# Mutations in a nanobody directed at Pseudomonas Immunity protein 51

The surface covered by the starting nanobody (VHH) on Immunity protein 51 from Pseudomonas comprised an acidic, leucine-bearing loop, the end of the preceding helix and part of a nearby strand. All structures were modeled, and the effects on binding are computed estimates that have not been tested experimentally.

Target sequence: MFLEITGFLADDSEDSSIKFELDVQPEFEKAVMDILGWENLAAECDGELLLTDEQVRKISSAINEQLPMTLDMFIGVRG

Starting nanobody: QVQLVESGGGLVQPGRSLRLSCAASGYELRKLDSAWYRQAPGKQRELVASIYRFGGISYADSVKGRFTISRDNGKNTVYLQMNSLKPEDTAVYYCNVNRGIYWGQGTQVTVSS

The two are predicted to dock like this:
């Protein structure tokens, strides 16, 4: 199991395709889990969270990646 | 920003039914996870049922077979159908959207003979 970040168009309900996709590498997993307040991956493996702008900024900093701020950004558990 | 309004609570006798509604504005519920929680006096809030953005559904063991969560995307509303109500179901019921981010004000359900 691992964390995946996905991005979708914020205001276009016709286009539901993924516009951004990133797997959180293992070395960053704990930092991201701490930002979300998640204790273990199995507890969160159903569903997805729409990240707030603050969460996107914190996660972007923690994983050293530029995350797009113009998309609806989700995080969920895969695998 | 998502605004949530719950309704449908009340006082009922054991064995009866109620249907709770949570009408949302500000975002399409079909794109978000939704859930019902409840809190009895002096107890911690507990998860009752979830409906996920991709369609999955889960229930607490104490309500399986009696409660049904559903979503009407056209009305942007999530429902909790509560059948075979018991006194231990007495609580304030809260609608939650986006995994803890948005909460309604709650609706009281009282099951008493």
């Amino acid at each position: 199991m691992f964390l995946e970040i996905t991005g979708f168009l914020a205001d276009d309900s016709e286009d539901s395709s993924i516009k951004f996709e990133l797997d959180v590498q293992p070395e960053f997993e704990k930092a991201v889990m701490d930002i979300l307040g998640w204790e273990n991956l199995a507890a969160e493996c159903d569903g997805e969270l729409l990240l707030t702008d603050e969460q996107v900024r914190k996660i972007s900093s923690a994983i050293n990646e530029q995350l797009p701020m113009t998309l609806d950004m989700f995080i969920g558990v895969r695998g | 920003q998502v605004q949530l309004v719950e309704s449908g609570g009340g006082l009922v006798q054991p064995g009866r039914s109620l249907r709770l509604s949570c009408a949302a504005s500000g975002y399409e519920l079909r794109k978000l996870d939704s859930a019902w929680y409840r809190q009895a006096p002096g107890k911690q809030r507990e998860l009752v049922a979830s409906i996920y953005r991709f369609g999955g559904i889960s229930y607490a063991d104490s309500v399986k077979g009696r409660f049904t969560i559903s979503r009407d995307n056209g009305k942007n509303t999530v429902y909790l159908q509560m059948n075979s109500l018991k006194p231990e179901d007495t609580a304030v019921y809260y609608c939650n959207v986006n995994r803890g981010i948005y909460w309604g004000q709650g609706t009281q359900v009282t099951v008493s003979s």

Residues are numbered sequentially along each chain, not by an antibody scheme. In the starting model, the binder's CDR1 (Y27, L32, D33), CDR2 (Y52, R53, F54) and CDR3 (N98, R99) converged on the target loop from D46 to L50. Each mutant was made from the best design so far and compared with it. Mutations always refer to the binder.

## Y52W+R53G+F54L+N98D

This mutant ranked far worse than the start. In CDR2, Y52 had rested on target D46 and G47, R53 had formed a salt bridge with E48, and F54 had packed against that glutamate. In CDR3, N98 had hydrogen-bonded to the target L50 backbone. Removing a positive charge and adding a negative one plausibly suited the acidic loop poorly, but the mutant could not be placed reliably, and no mutation could be singled out.

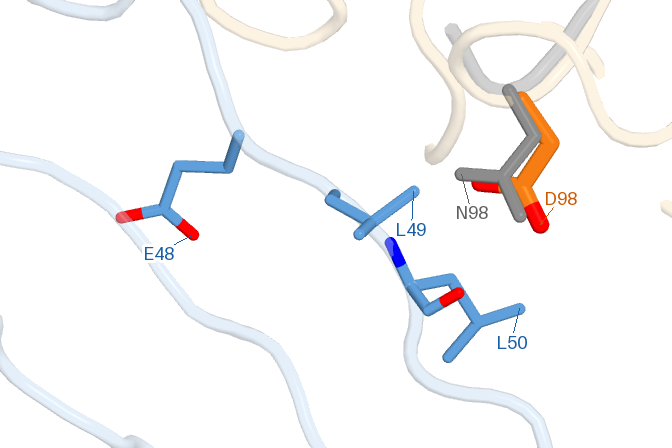
N98D overlaid on the earlier pose near target E48, L49 and L50, with the old side chain gray, the new one orange and target residues blue. Only one of the repeated predictions is pictured each time, with dashes for its possible hydrogen bonds; the text goes by what most predictions agree on, which may be fewer bonds.

## L32V

L32V was expected to be a stronger binder and became the best design so far. Valine, like leucine, packed against target L50, but the rest of CDR1 changed partners. Binder R30 gained a salt bridge with target D12, and K31 gained one with D72 plus a hydrogen bond to the A10 backbone. Binder Y27 lost its hydrogen bond to D72 and most of its contact with L50. The shorter side chain may have let the loop settle differently.

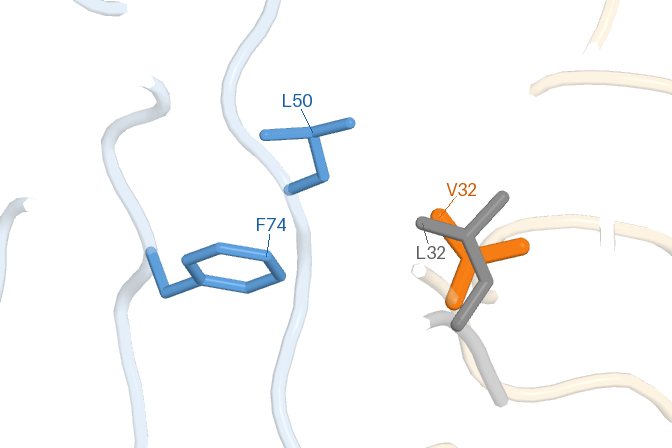
L32V beside target L50 and F74.

## E28K

With E28K, the design ranked worse. This CDR1 glutamate had made no persistent contact, whereas lysine formed a salt bridge with target D12. That apparently favorable pairing did not explain the decline.

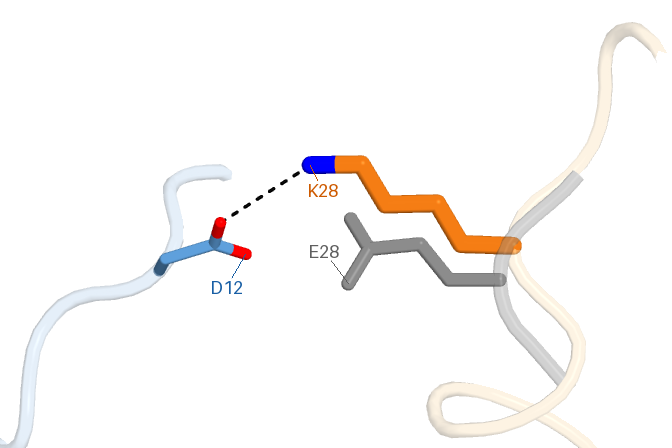
E28K and target D12.

## R30L+Y52F+F54A+I101A

A much weaker binder was predicted for this combination. Leucine could not reproduce the salt bridge from R30 to target D12, and alanine shortened the CDR3 side chain that had packed on target L49 and T52. Y52 lost its hydroxyl beside target D46 and G47, while F54 had already lacked a steady partner. No dependable model of the complex emerged to separate these effects.

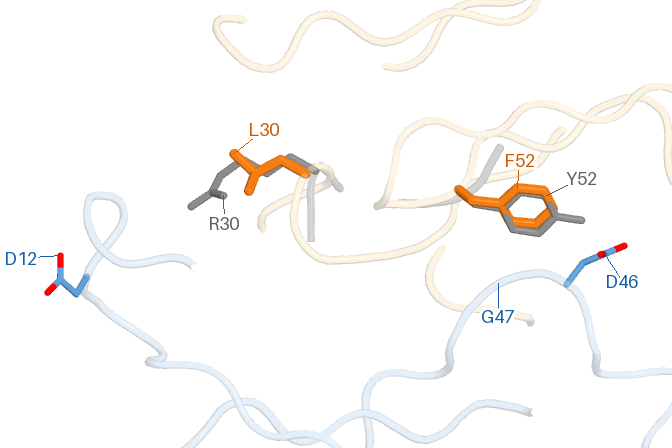
Y52F and R30L with target D12, D46 and G47.

## K31R

K31R ranked worse than the best design so far. Arginine kept the lysine's bonds to the target A10 backbone and D72, and added a hydrogen bond to the L9 backbone and a salt bridge with D12. The richer network offered no explanation for the lower rank.

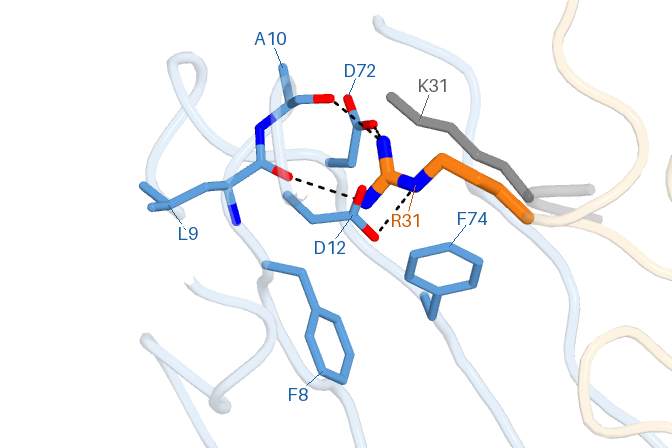
K31R among target F8, L9, A10, D12, D72 and F74.

## Y27W+R30K+K31V+R99Q

These mutations together ranked far worse. Y27 had only grazed target L50, and R30K conserved the charge facing D12. However, K31V removed the amine that bonded to A10 and D72, and R99Q neutralized a residue that had paired with target E44, bonded to the D46 backbone and lain across E48 and L49. The lost charges were a plausible cause, although the mutant's position on the target was uncertain.

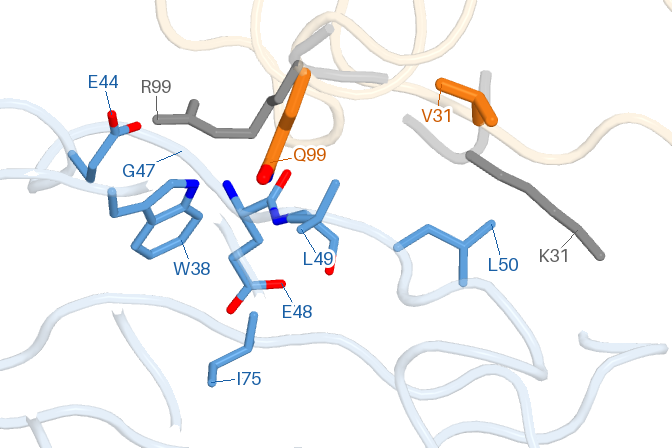
R99Q and K31V overlaid on the earlier pose, with target W38, E44, G47, E48, L49, L50 and I75.

## Y27R+V32L+F54E+R99D

The expected result was a far weaker binder. R99D put a negative charge where arginine had paired with target E44, and F54E added another near the acidic loop, so repulsion may have contributed. Y27R and V32L altered the side chains next to target L50. New contacts could not be assigned with confidence.

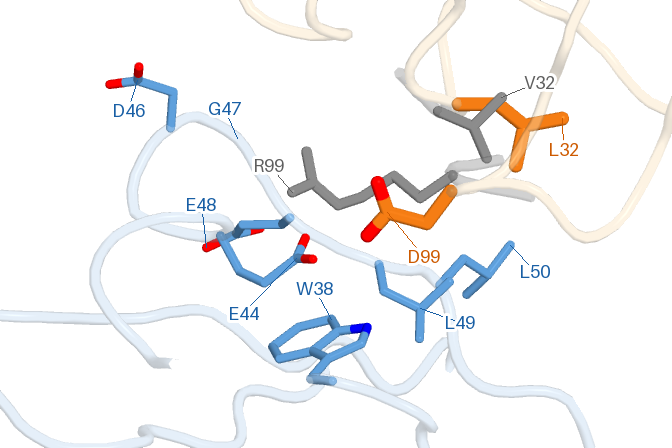
R99D and V32L overlaid on the earlier pose, with target W38, E44 and D46 through L50.

## R30S+K31R+D33R+I101Q

This set ranked far below the best design so far and yielded no trustworthy binding geometry. Serine gave up the salt bridge with target D12, K31R retained the charge facing D72, and glutamine made the contact with target L49 and T52 polar. D33 had fitted against target G47 and hydrogen-bonded to the E48 backbone, a close approach that a long arginine might not reproduce.

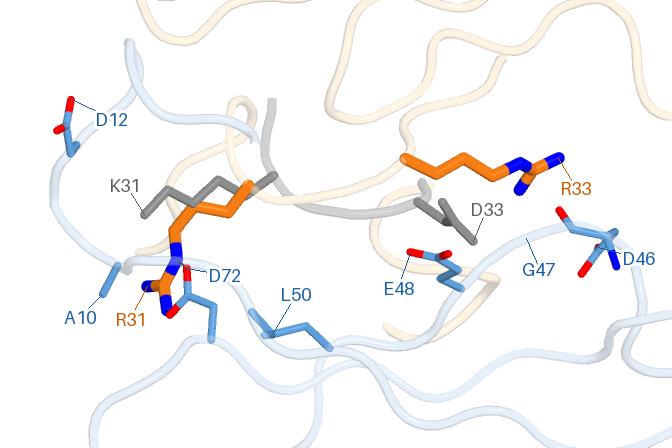
K31R and D33R with target A10, D12, D46, G47, E48, L50 and D72.

## Y52D

Y52D was expected to be a weaker binder. The tyrosine had covered target D46 and G47, whereas aspartate held no lasting contact. Glycine leaves the backbone exposed to a flat ring, and a short carboxylate probably both missed that surface and sat unfavorably near D46.

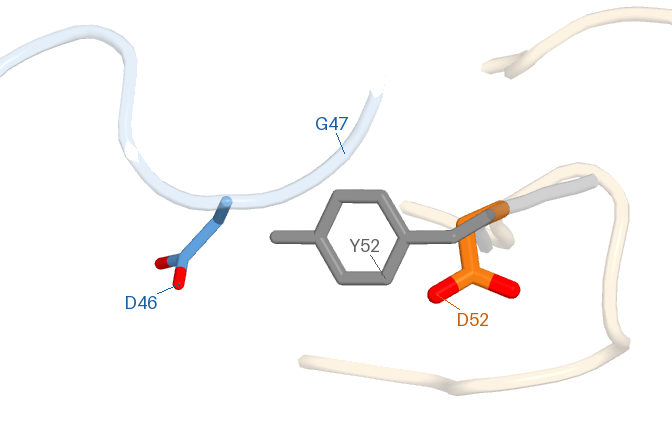
Y52D beside target D46 and G47.

## F54Y

The F54Y mutant ranked better and was carried forward with L32V. Phenylalanine had no steady partner in this background, while tyrosine lightly touched target F8 and E48. Its hydroxyl may have suited this partly polar edge, but such faint contacts explained the gain only in part.

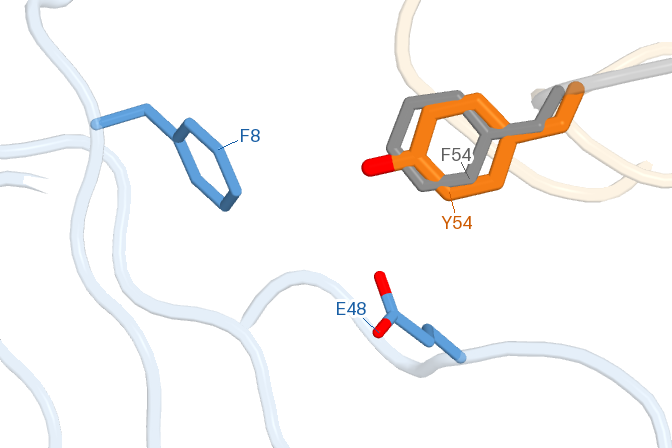
F54Y near target F8 and E48.

## K31N+V32P+D33Y+R53Q

This mutant ranked far worse. Asparagine removed the charge paired with target D72, proline constrained the backbone beside L50, and tyrosine added bulk where D33 had met G47 and E48. Glutamine replaced the arginine lying on target F74. The modeled complex was too uncertain to show which change mattered.

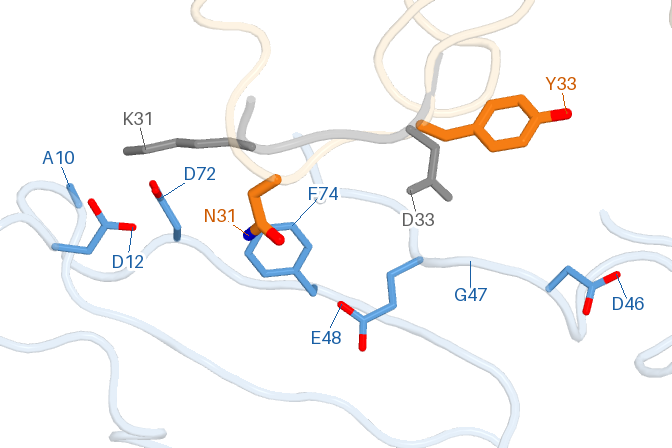
K31N and D33Y overlaid on the earlier pose, with target A10, D12, D46, G47, E48, D72 and F74.

## R30E+K31E+D33N+I101Y

Here a far weaker binder was expected. The glutamates reversed the charges that had paired with target D12 and D72, probably turning attraction into repulsion. D33N altered the partner of the target E48 backbone, and I101Y enlarged the side chain on L49 and T52. With no reliable placement, their separate contributions remained unknown.

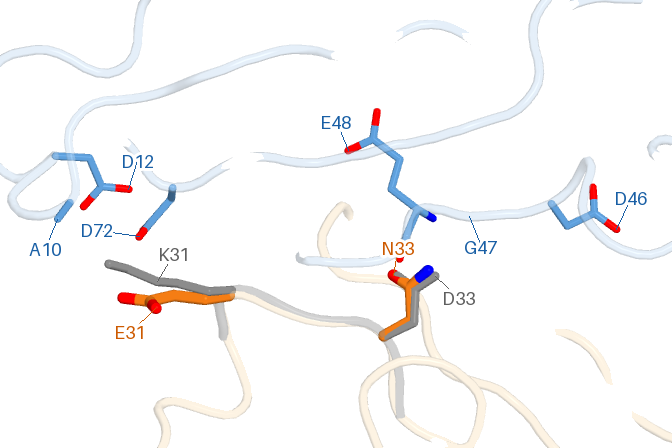
K31E and D33N overlaid on the earlier pose, with target A10, D12, D46, G47, E48 and D72.

## K31R with Y54 present

In this background, K31R ranked worse. As before, arginine retained the bonds to target A10 and D72 and also reached D12 and the L9 backbone. Again, additional contacts did not amount to a better prediction.

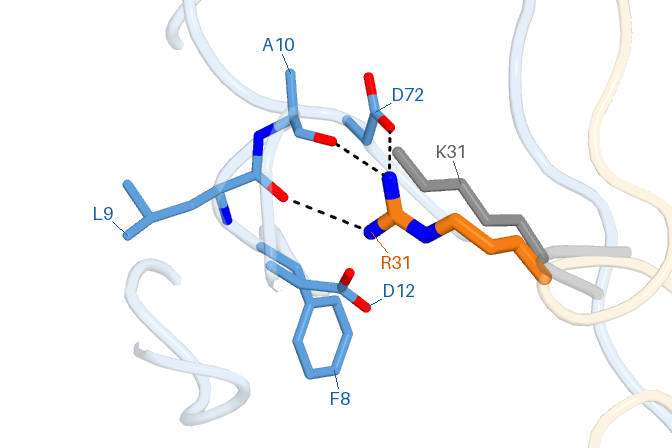
K31R with target F8, L9, A10, D12 and D72.

## E28K with Y54 present

E28K ranked far worse in this setting. Neither glutamate nor lysine held a steady contact, and the bridge to target D12 seen in the earlier E28K mutant was absent. The contacts left the large drop unexplained.

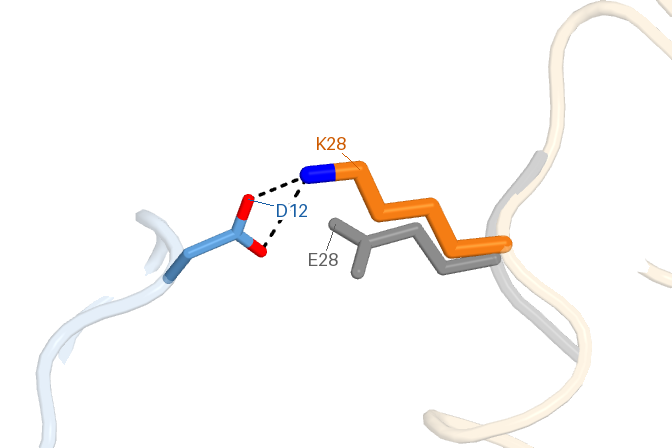
E28K shown with target D12.

## E28N+K31R+V32L+I101T

This combination was expected to be a stronger binder and became the best design so far. Unlike glutamate, the short, neutral N28 engaged target D11, hydrogen-bonding to both its side chain and backbone. R31 bonded to the L9 and A10 backbone, paired with D72 and packed on D11 and F74. The restored L32 packed on target L50, and binder Y27 regained its L50 packing and D72 hydrogen bond while also meeting D11. Binder R30 lost its bridge to D12, and T101 only brushed target L49, where isoleucine had packed on L49 and T52.

K31R alone had ranked worse, and L32 had earlier been outranked by valine. The gain may therefore have reflected CDR1 reorganizing around D11, although no mutant isolated N28 or T101.

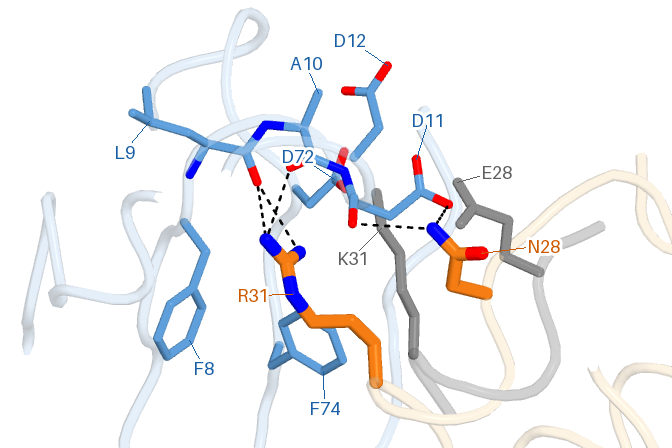
K31R and E28N with target F8 through D12, D72 and F74.

## N98V

N98V ranked far worse and could not be positioned convincingly on the target. Asparagine had packed on target L50 and hydrogen-bonded to its backbone. Valine's branched, nonpolar side chain cannot form that bond, which suggested that hydrophobic contact alone was insufficient here.

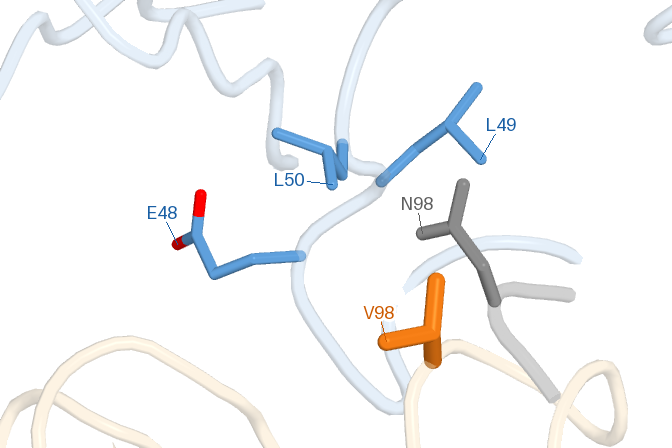
N98V beside target E48, L49 and L50.

## The resulting design

The best design overall carried E28N+K31R+F54Y+I101T relative to the start, position 32 having returned to leucine. It ranked far better than the starting nanobody, and its interface was predicted with confidence.

Final nanobody: QVQLVESGGGLVQPGRSLRLSCAASGYNLRRLDSAWYRQAPGKQRELVASIYRYGGISYADSVKGRFTISRDNGKNTVYLQMNSLKPEDTAVYYCNVNRGTYWGQGTQVTVSS

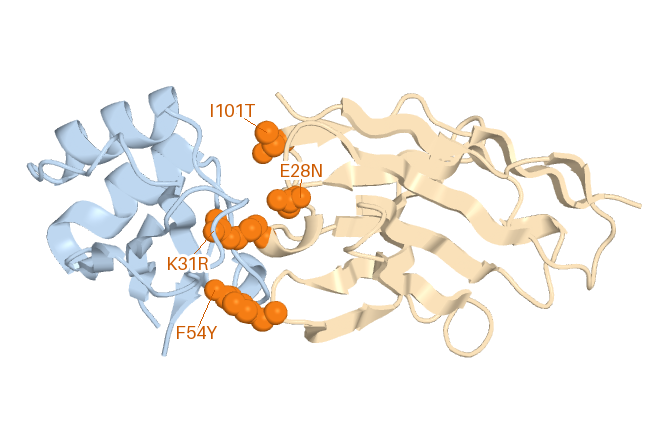
The whole final complex, with the target pale blue, the binder pale orange and side chains that differ from the start as orange spheres.

## What the predictions favor for this target

The predictions favored a binder that gripped the target's D46 to L50 loop largely through its backbone. Single mutations supported keeping an amide at binder position 98 for the L50 backbone, an aromatic ring at 52 over D46 and G47, and tyrosine at 54 near E48. The final model also placed D33 at the target E48 backbone, R99 against E44 and R53 against E48, F8 and F74, although these binder positions were varied only in combinations.

In CDR1, the models favored leucine or valine at 32 on target L50 and a positive charge at 31 facing D72. Arginine there was preferred only as part of the set containing N28, in which Y27, N28, R30 and R31 gathered around target D11.

The changes to avoid were valine at 98, aspartate at 52, lysine at 28 and, less certainly, removal or reversal of the charges facing the target's carboxylates. Adding a salt bridge was not sufficient on this acidic surface, and a side chain's predicted value appeared to depend on its neighbors in the loop.